The target is a restriction endonuclease domain-containing protein from Planktothrix. Its site spans a charged sheet surface around an exposed tryptophan, a neighbouring helix bearing tyrosine and leucine, and nearby loops. The binder is a 64-residue minibinder with two helices. All structures and binding effects described here are computed, not measured.

Target sequence: MSLDYELRLETNFNSNNIYDILSNQFDLQPGEDQRLFNSGIIIGVSPEKPATQYLMLENYGFKPTIDVWFRLKHQDEKILGKQTLLNVSILLLSQISGDAVLLFNSEKTVLQRISGVLIFNQKPETWQDSELSQVELNYHVKPLKSPLLGDPSPKIAIQPAIYSRLQALAISQGKSLKQLTNDVLKAGLINE

Starting binder: DDDDSEASPGYLEKIHRDRDERVKRIIKRRYGSSEEFYDEAYKSGLIDEETYEAFRTRIDFANS

Modelled complex:
């Protein structure tokens, strides 16, 4: 089983900009096709593919433009690889303000930054608290859903009065309660 | 002595192929098919017509 990670970023930087940032800031050796590597990890930078852009849009609410992909090498170098993975991710997040998600094997949420709020997933713990204490960005550690794994939709309690009004509105519009509620929430999140 | 090093001509293509197949598997698991995924995204207003048509062109190519 491969140990792959993907940092998917919404940014105006192109692949060459990202590659240059990484090659100048880290002790990484260049390879073919804008690869960078050390003994623990292989890193590549690509424009994000359309299918993945829309997968991220539906499941995370943003449309990434860049895919920074990582492959951890052999188990003996796993510590260096995971340290490099963290340091690269944090550097890019510090220099890029857009939305982002780091995925394990394209499907498990490792961290996300949506609307400026950086959260490391508590389940699973990719890095120990001592490793995260060196991160110089404001962050939280909370459980995150992995919607691409088929995790159940998030659930929150809704006041009975609000539920009744949503239900009535859904009936009057011929929509399911789920569809109506998501339509209302989406409109509210756009800030009129 | 099989070598999967960075110098191997096929290793990068293997990585890209693995990643592409993973995304295809995810779409099929979550949505049933790539067609259903893009149809639902377009109907729900998640993607515009230009994006939808670009994806439909890719499906037609992949099925040829």
């Amino acid at each position: 089983m491969s140990l792959d990670y993907e940092l998917r970023l919404e940014t105006n930087f192109n692949s060459n900009n990202i590659y240059d940032i990484l090659s100048n800031q880290f002790d990484l050796q260049p390879g073919e096709d804008q690869r960078l590597f050390n003994s623990g990890i292989i890193i590549g930078v690509s424009p994000e593919k359309p299918a993945t852009q829309y997968l991220m849009l539906e499941n995370y609410g943003f449309k990434p433009t860049i895919d920074v992909w990582f492959r951890l090498k052999h188990q003996d170098e796993k510590i260096l690889g995971k340290q490099t993975l963290l340091n690269v991710s944090i550097l890019l997040l510090s220099q890029i303000s857009g939305d982002a998600v780091l995925l394990f094997n394209s499907e498990k949420t490792v961290l996300q930054r949506i609307s400026g709020v950086l959260i490391f997933n508590q389940k699973p713990e990719t890095w120990q608290d001592s490793e995260l204490s060196q991160v110089e960005l404001n962050y939280h550690v909370k459980p995150l859903k992995s919607p691409l794994l088929g995790d159940p939709s998030p659930k929150i309690a809704i006041q009975p009065a609000i539920y009744s009004r949503l239900q009535a509105l859904a009936i009057s519009q011929g929509k399911s309660l789920k569809q109506l509620t998501n339509d209302v929430l989406k409109a509210g999140l756009i800030n009129e | 002595d099989d070598d999967d090093s960075e110098a191997s001509p096929g290793y990068l293509e293997k990585i890209h192929r693995d990643r592409d197949e993973r995304v295809k598997r995810i779409i099929k698991r979550r949505y049933g098919s790539s067609e259903e995924f893009y149809d639902e995204a377009y109907k729900s207003g998640l993607i515009d017509e230009e994006t939808y048509e670009a994806f439909r062109t890719r499906i037609d190519f992949a099925n040829s």

Edits always refer to the binder, and each step is compared with the parent, the best design so far.

Step 1 is E53K, and with it the binder is predicted to grip the target about the same. Neither the glutamate nor the lysine at this helix 2 position makes a steady target contact, which probably explains why reversing the charge matters so little. The starting design remains the parent.

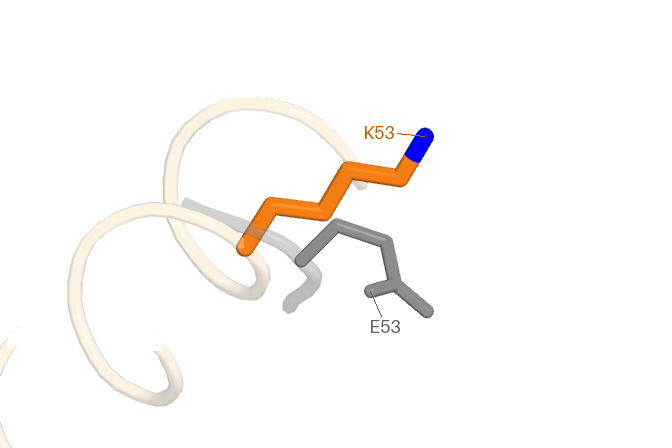
E53K, with no target residue near enough to draw; close-ups show the old side chain in gray, the new in orange and target residues in blue. Each close-up shows one of several predicted models, with close polar atoms joined by dashes; the text goes by what most predictions agree on, which may be fewer bonds.

Step 2 introduces I26V, and the modelled binder becomes neither tighter nor weaker. In helix 1, isoleucine rests against target S106 and L148. Valine, a carbon smaller, keeps only L148, suggesting that this hydrophobic contact is enough here. The edit is not kept.

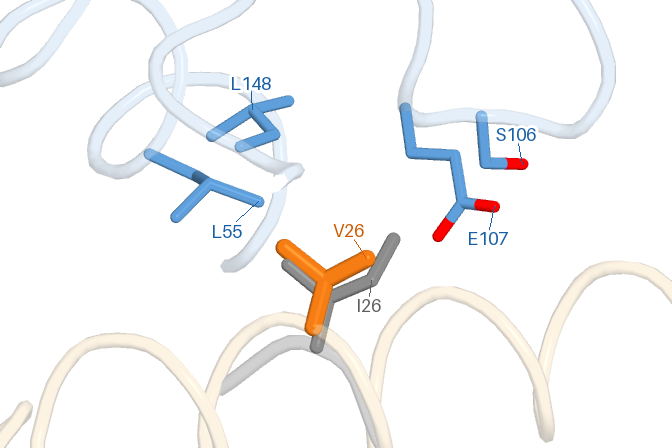
I26V beside target L55, S106, E107 and L148.

Step 3, I26D/Y31E/F37L/Y38E, is computed to be strongly affinity-reducing. The original helix 1 residues cover target S106, L148, A51, Y54 and L55, and binder Y31 hydrogen-bonds to target N59. The variant cannot be placed reliably. Carboxylates are costly to bury against a largely nonpolar surface, a plausible cause, though no edit is isolated. The parent stays.

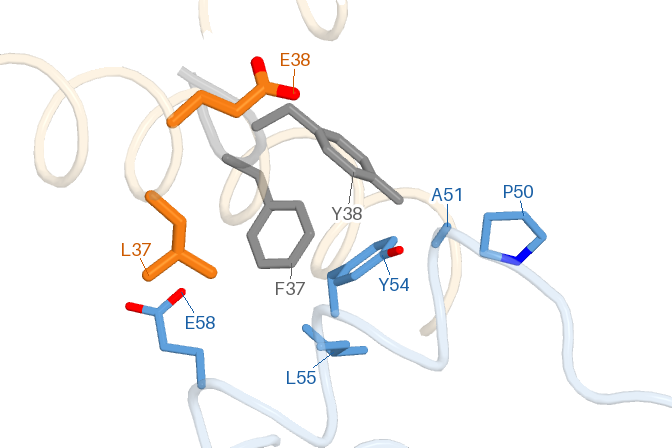
F37L and Y38E laid onto the parent's pose, near target P50, A51, Y54, L55 and E58.

In step 4, I15V/R22S/I26Y/R30N loses heavily to the parent on predicted affinity. Binder I15 lies on target W69 and R71, R22 pairs with target D4, and I26 and R30 meet target L148, with R30 also hydrogen-bonding to target N59 and the P147 backbone. No dependable pose emerges. Shortening both arginines may put their partners out of reach, but the other edits could also contribute. All are dropped.

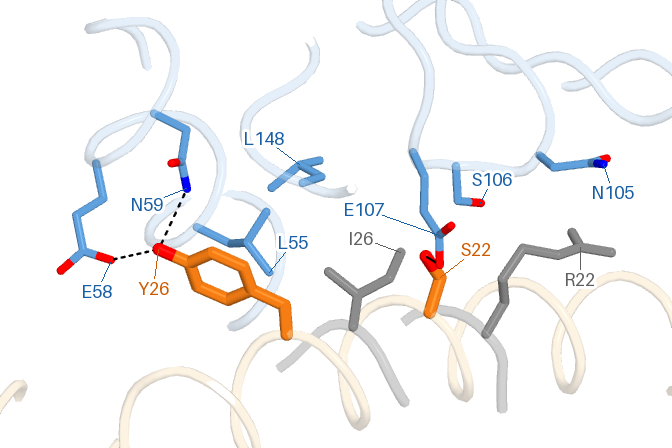
I26Y and R22S among target L55, E58, N59, N105, S106, E107 and L148.

In step 5, the E40R/L46A variant shows improved predicted recognition of the target. The loop leucine only grazes target L57 and E58, whereas alanine settles against target Y54. In helix 1, E40 has no steady partner and R40 just brushes the same tyrosine. Binder E6 gains contact with target K73, while R30 loses its bond to the target P147 backbone. A closer fit around the tyrosine may help, though the credit cannot be divided. This becomes the parent.

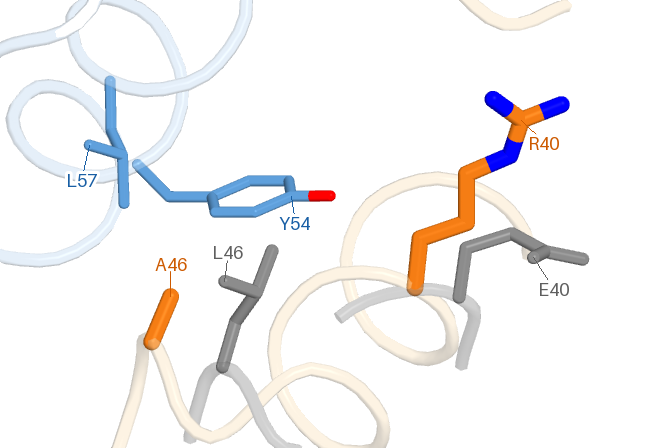
L46A and E40R near target Y54 and L57, with the old binder laid onto the new pose.

After F37I in step 6, the binder is expected to gain affinity. The helix 1 phenylalanine covers target A51, Y54 and L55; the pose then shifts, and isoleucine lies against target D183 instead. Binder I26 reaches target L55, R30 regains the target P147 backbone, and Y31 switches its hydrogen bond from target N59 to E58. Binder Y38 and A41 lose packing on the target helix. Isoleucine against aspartate is no natural match, so the benefit more likely comes from reseating the binder. F37I is carried forward.

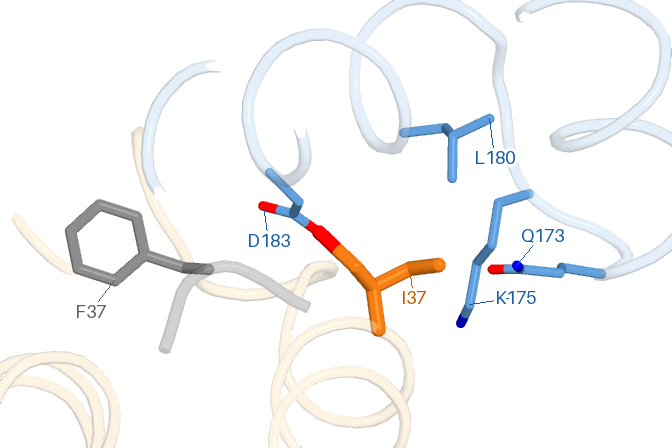
F37I near target Q173, K175, L180 and D183, with the old binder laid onto the new pose.

With F61Q, step 7, the binder is predicted to grip the target worse. The helix 2 ring lies against target K49 and A51, while glutamine finds no steady partner. The pose moves, and binder A54 and T57 lose their packing on the target helix. New contacts, including a salt bridge from binder R40 to target E58, apparently do not compensate. The ring seems to hold helix 2 down, and it stays.

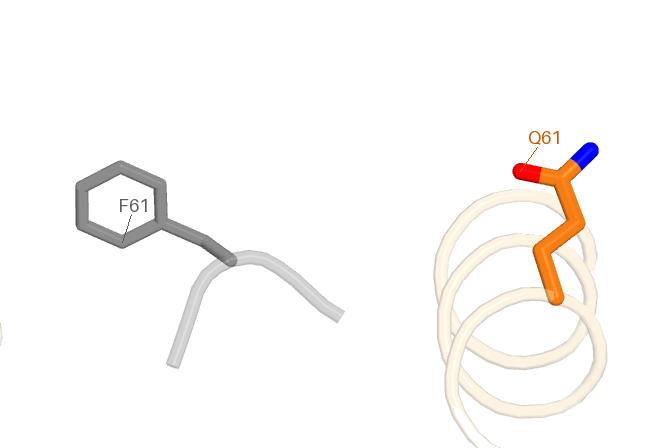
F61Q, with the old binder laid onto the new pose and no target residue close enough to show.

Once A7D/V23Y is introduced in step 8, the modelled binder becomes weaker. Loop position 7 stays at the fringe of target R35. In helix 1, V23 only skims target R8, T52, L55 and S106, whereas tyrosine presses against them all and hydrogen-bonds to target E6 and R8. However, the pose shifts and binder I26 trades target L55 for E107. The ring may be too bulky despite its added contacts, though A7D could share the blame. Neither is kept.

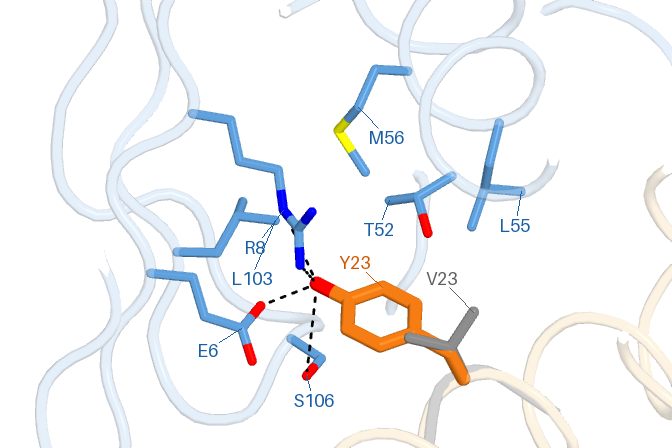
V23Y among target E6, R8, T52, L55, M56, L103 and S106.

Step 9, A46Y, is computed to be affinity-neutral. In the current pose, the loop alanine only brushes target A187 and N191, and tyrosine makes no lasting contact, so the position now looks peripheral. Binder R19 loses a salt bridge to target E6 and binder K14 nears the like-charged target R71, without evident cost. The parent is unchanged.

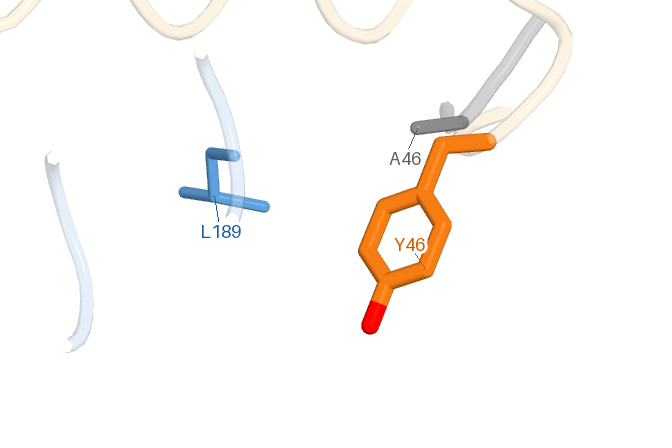
A46Y near target L189.

In step 10, I15E/A46D loses to the parent on predicted affinity. Glutamate keeps the isoleucine's contacts with target W69 and R71 and adds a salt bridge to target R35, while D46 has no steady partner. Yet binder H16 comes off target W69, and R19 loses target E6. A charge may suit the tryptophan less than a hydrocarbon does, but the loop aspartate is not tested separately. Both are dropped.

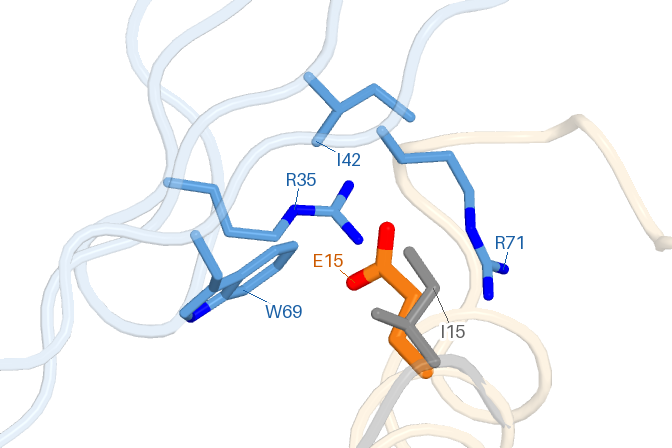
I15E with target R35, I42, W69 and R71.

In step 11, predicted recognition by the S33P/E53K variant is better than the parent's. Proline gives up the helix 1 serine's hydrogen bond to target Q179, and position 53 still has no steady contact. Binder Y31 recovers target N59, while R19 loses target E6 and I26 loses target L55. These contacts do not readily explain the gain. E53K was neutral on an earlier parent, which hints at proline shaping the backbone without proving it. Both are carried forward.

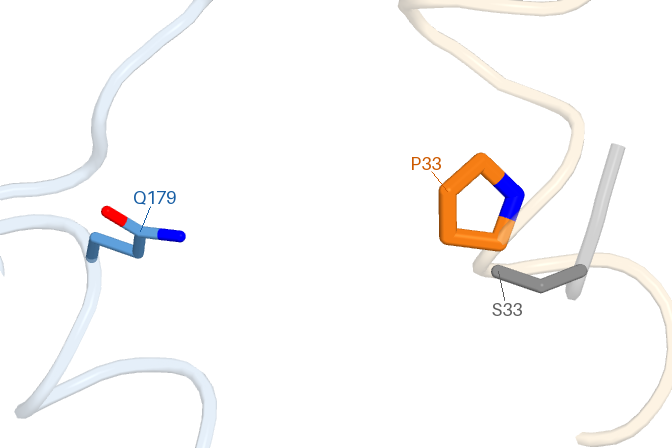
S33P beside target Q179.

After T57G in step 12, the binder is expected to lose affinity. The helix 2 threonine fits against target P50, A51 and Y54, while glycine merely grazes A51. Removing the side chain probably leaves a gap and may loosen the helix, which a new contact between binder R40 and target E192 does not offset. Threonine stays.

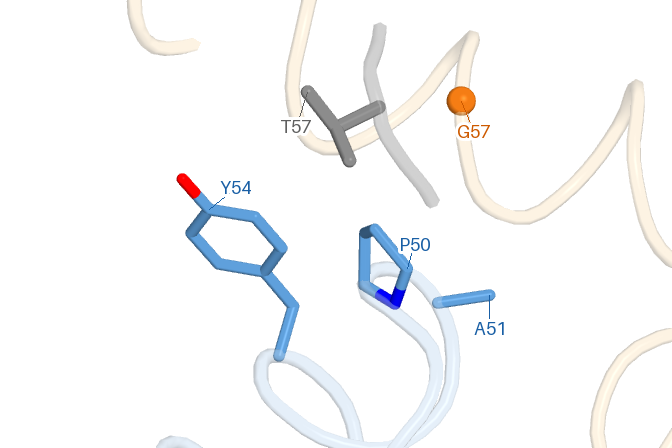
T57G facing target P50, A51 and Y54.

With D18M/R29K, step 13, the modelled grip is about the same. In helix 1, methionine gives up the aspartate's salt bridge to target R71. Lysine keeps the arginine's bridge to target D151 and meets P152, but loses E107 and the L148 and G150 backbone bonds. Gains elsewhere may balance this: binder R19 recovers target E6, I26 recovers target L55, and R30 swaps target N59 for the L148 backbone. The parent stays.

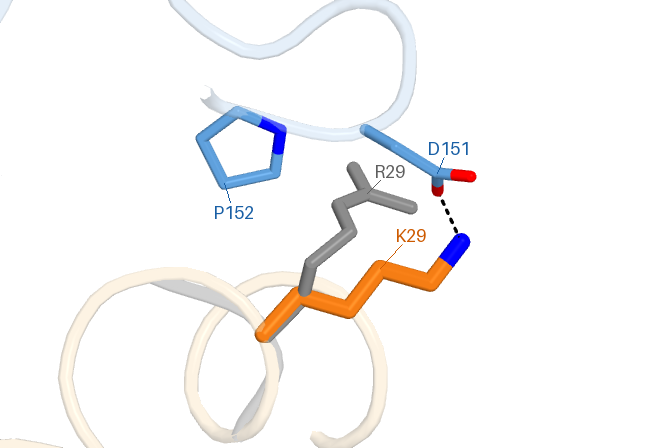
R29K near target D151 and P152, with the old binder laid onto the new pose.

Once D18N/R19Y/R22E/F61V is introduced in step 14, the binder is predicted to become far weaker. In the parent, binder D18, R19 and R22 pair with target R71, D67 and D4 respectively, and F61 covers target K49 and A51. The variant has no trustworthy pose. It removes those pairings, would set a glutamate opposite an aspartate and shrinks the helix 2 anchor, any of which could contribute. It is discarded.

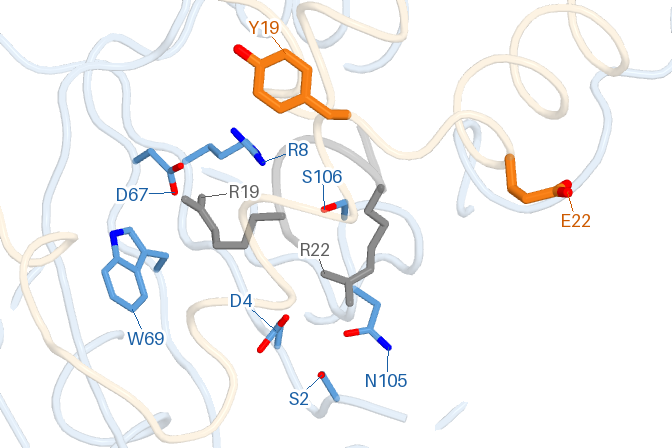
R19Y and R22E laid onto the parent's pose, with target S2, D4, R8, D67, W69, N105 and S106.

Step 15, L12E, is computed to be affinity-neutral. The helix 1 leucine touches target D33, R35 and W69. Glutamate keeps W69 but sits near the like-charged D33, and binder R58 gains contact with target L55. The position may be exposed enough for water to soften the repulsion. The edit is not kept.

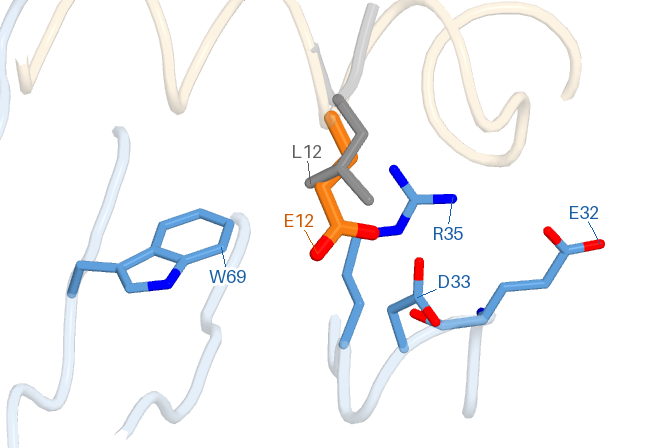
L12E with target E32, D33, R35 and W69.

In step 16, D20F loses by a wide margin on predicted affinity. The helix 1 aspartate forms a salt bridge with target K49, which phenylalanine hardly reaches. Binder F61 also loses that lysine, and R30 loses its packing on target L148 and P152. This lone edit suggests that the charge pair helps seat both helices, although the ring's bulk may also matter. Aspartate stays.

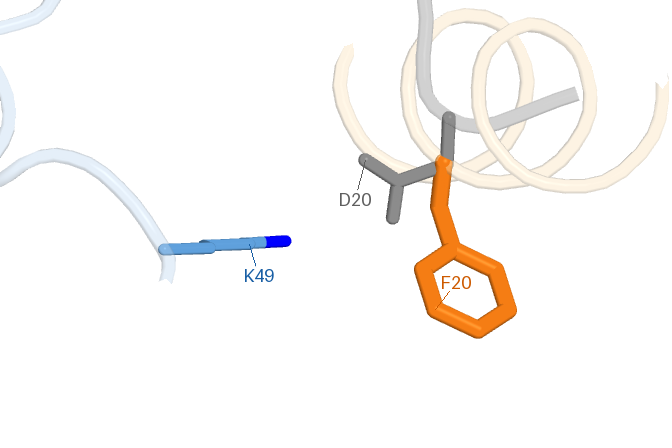
D20F beside target K49.

In step 17, the Y11E/S34L/R58M/I59L variant shows better predicted recognition than the parent. In helix 2, methionine gives up the arginine's salt bridge to target E58 but keeps A51 and Y54 and adds L55, a nonpolar patch that plausibly suits it. Y11E loses contact with target I42, and positions 34 and 59 have no steady partner before or after. Binder S5 gains a backbone hydrogen bond to target K73, and binder E6 meets target R35 and F37. Binder R30 loses target N59, and Y31 loses target E58. No edit can be credited alone, and all are kept.

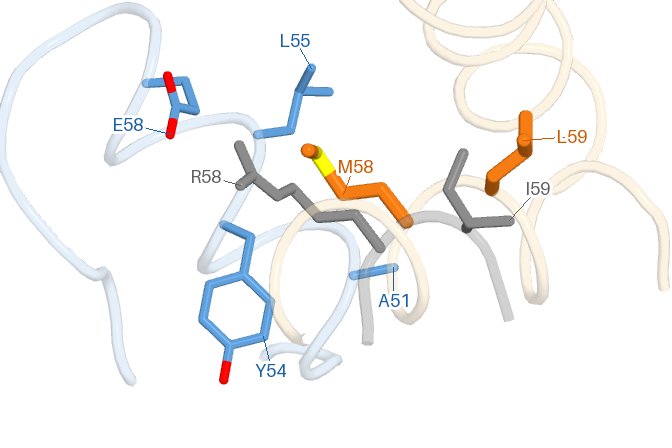
R58M and I59L near target A51, Y54, L55 and E58.

This variant is the best overall, with a confidently modelled interface and far better predicted binding than the start. It carries Y11E/S33P/S34L/F37I/E40R/L46A/E53K/R58M/I59L.

Final binder: DDDDSEASPGELEKIHRDRDERVKRIIKRRYGPLEEIYDRAYKSGAIDEETYKAFRTMLDFANS

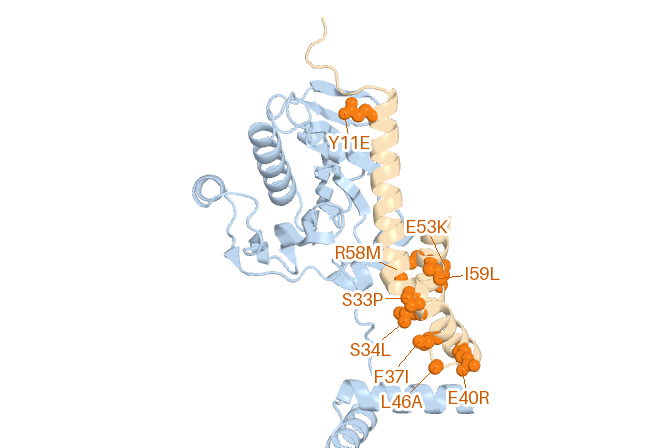
The final complex, with the target pale blue, the binder pale orange and side chains changed from the start as orange spheres.

The predictions favor a binder whose helix 1 matches the target's charges. The clearest case is binder D20 opposite target K49. Binder R19 and R22 reach target D67 and D4, and R30 bonds to the backbone of the target's P147–G150 loop, though these arginines are tested only in groups. Nonpolar side chains appear to suit binder position 15, on target W69, and positions 26 and 27, near target L55, with Y31 alongside.

On helix 2, the predictions favor close packing over target K49, P50, A51, Y54 and L55, supplied by binder A54, T57, M58 and F61. They prefer isoleucine to phenylalanine at binder position 37, probably through the pose, and tolerate the individual substitutions at 12, 26, 46 and 53. They argue against removing the acid at 20, the side chain at 57 or the ring at 61, and against stripping several charge pairs or hydrophobic contacts together. More tentatively, they disfavor bulk at 23 and charge at 15, where added contacts come with weaker predicted binding.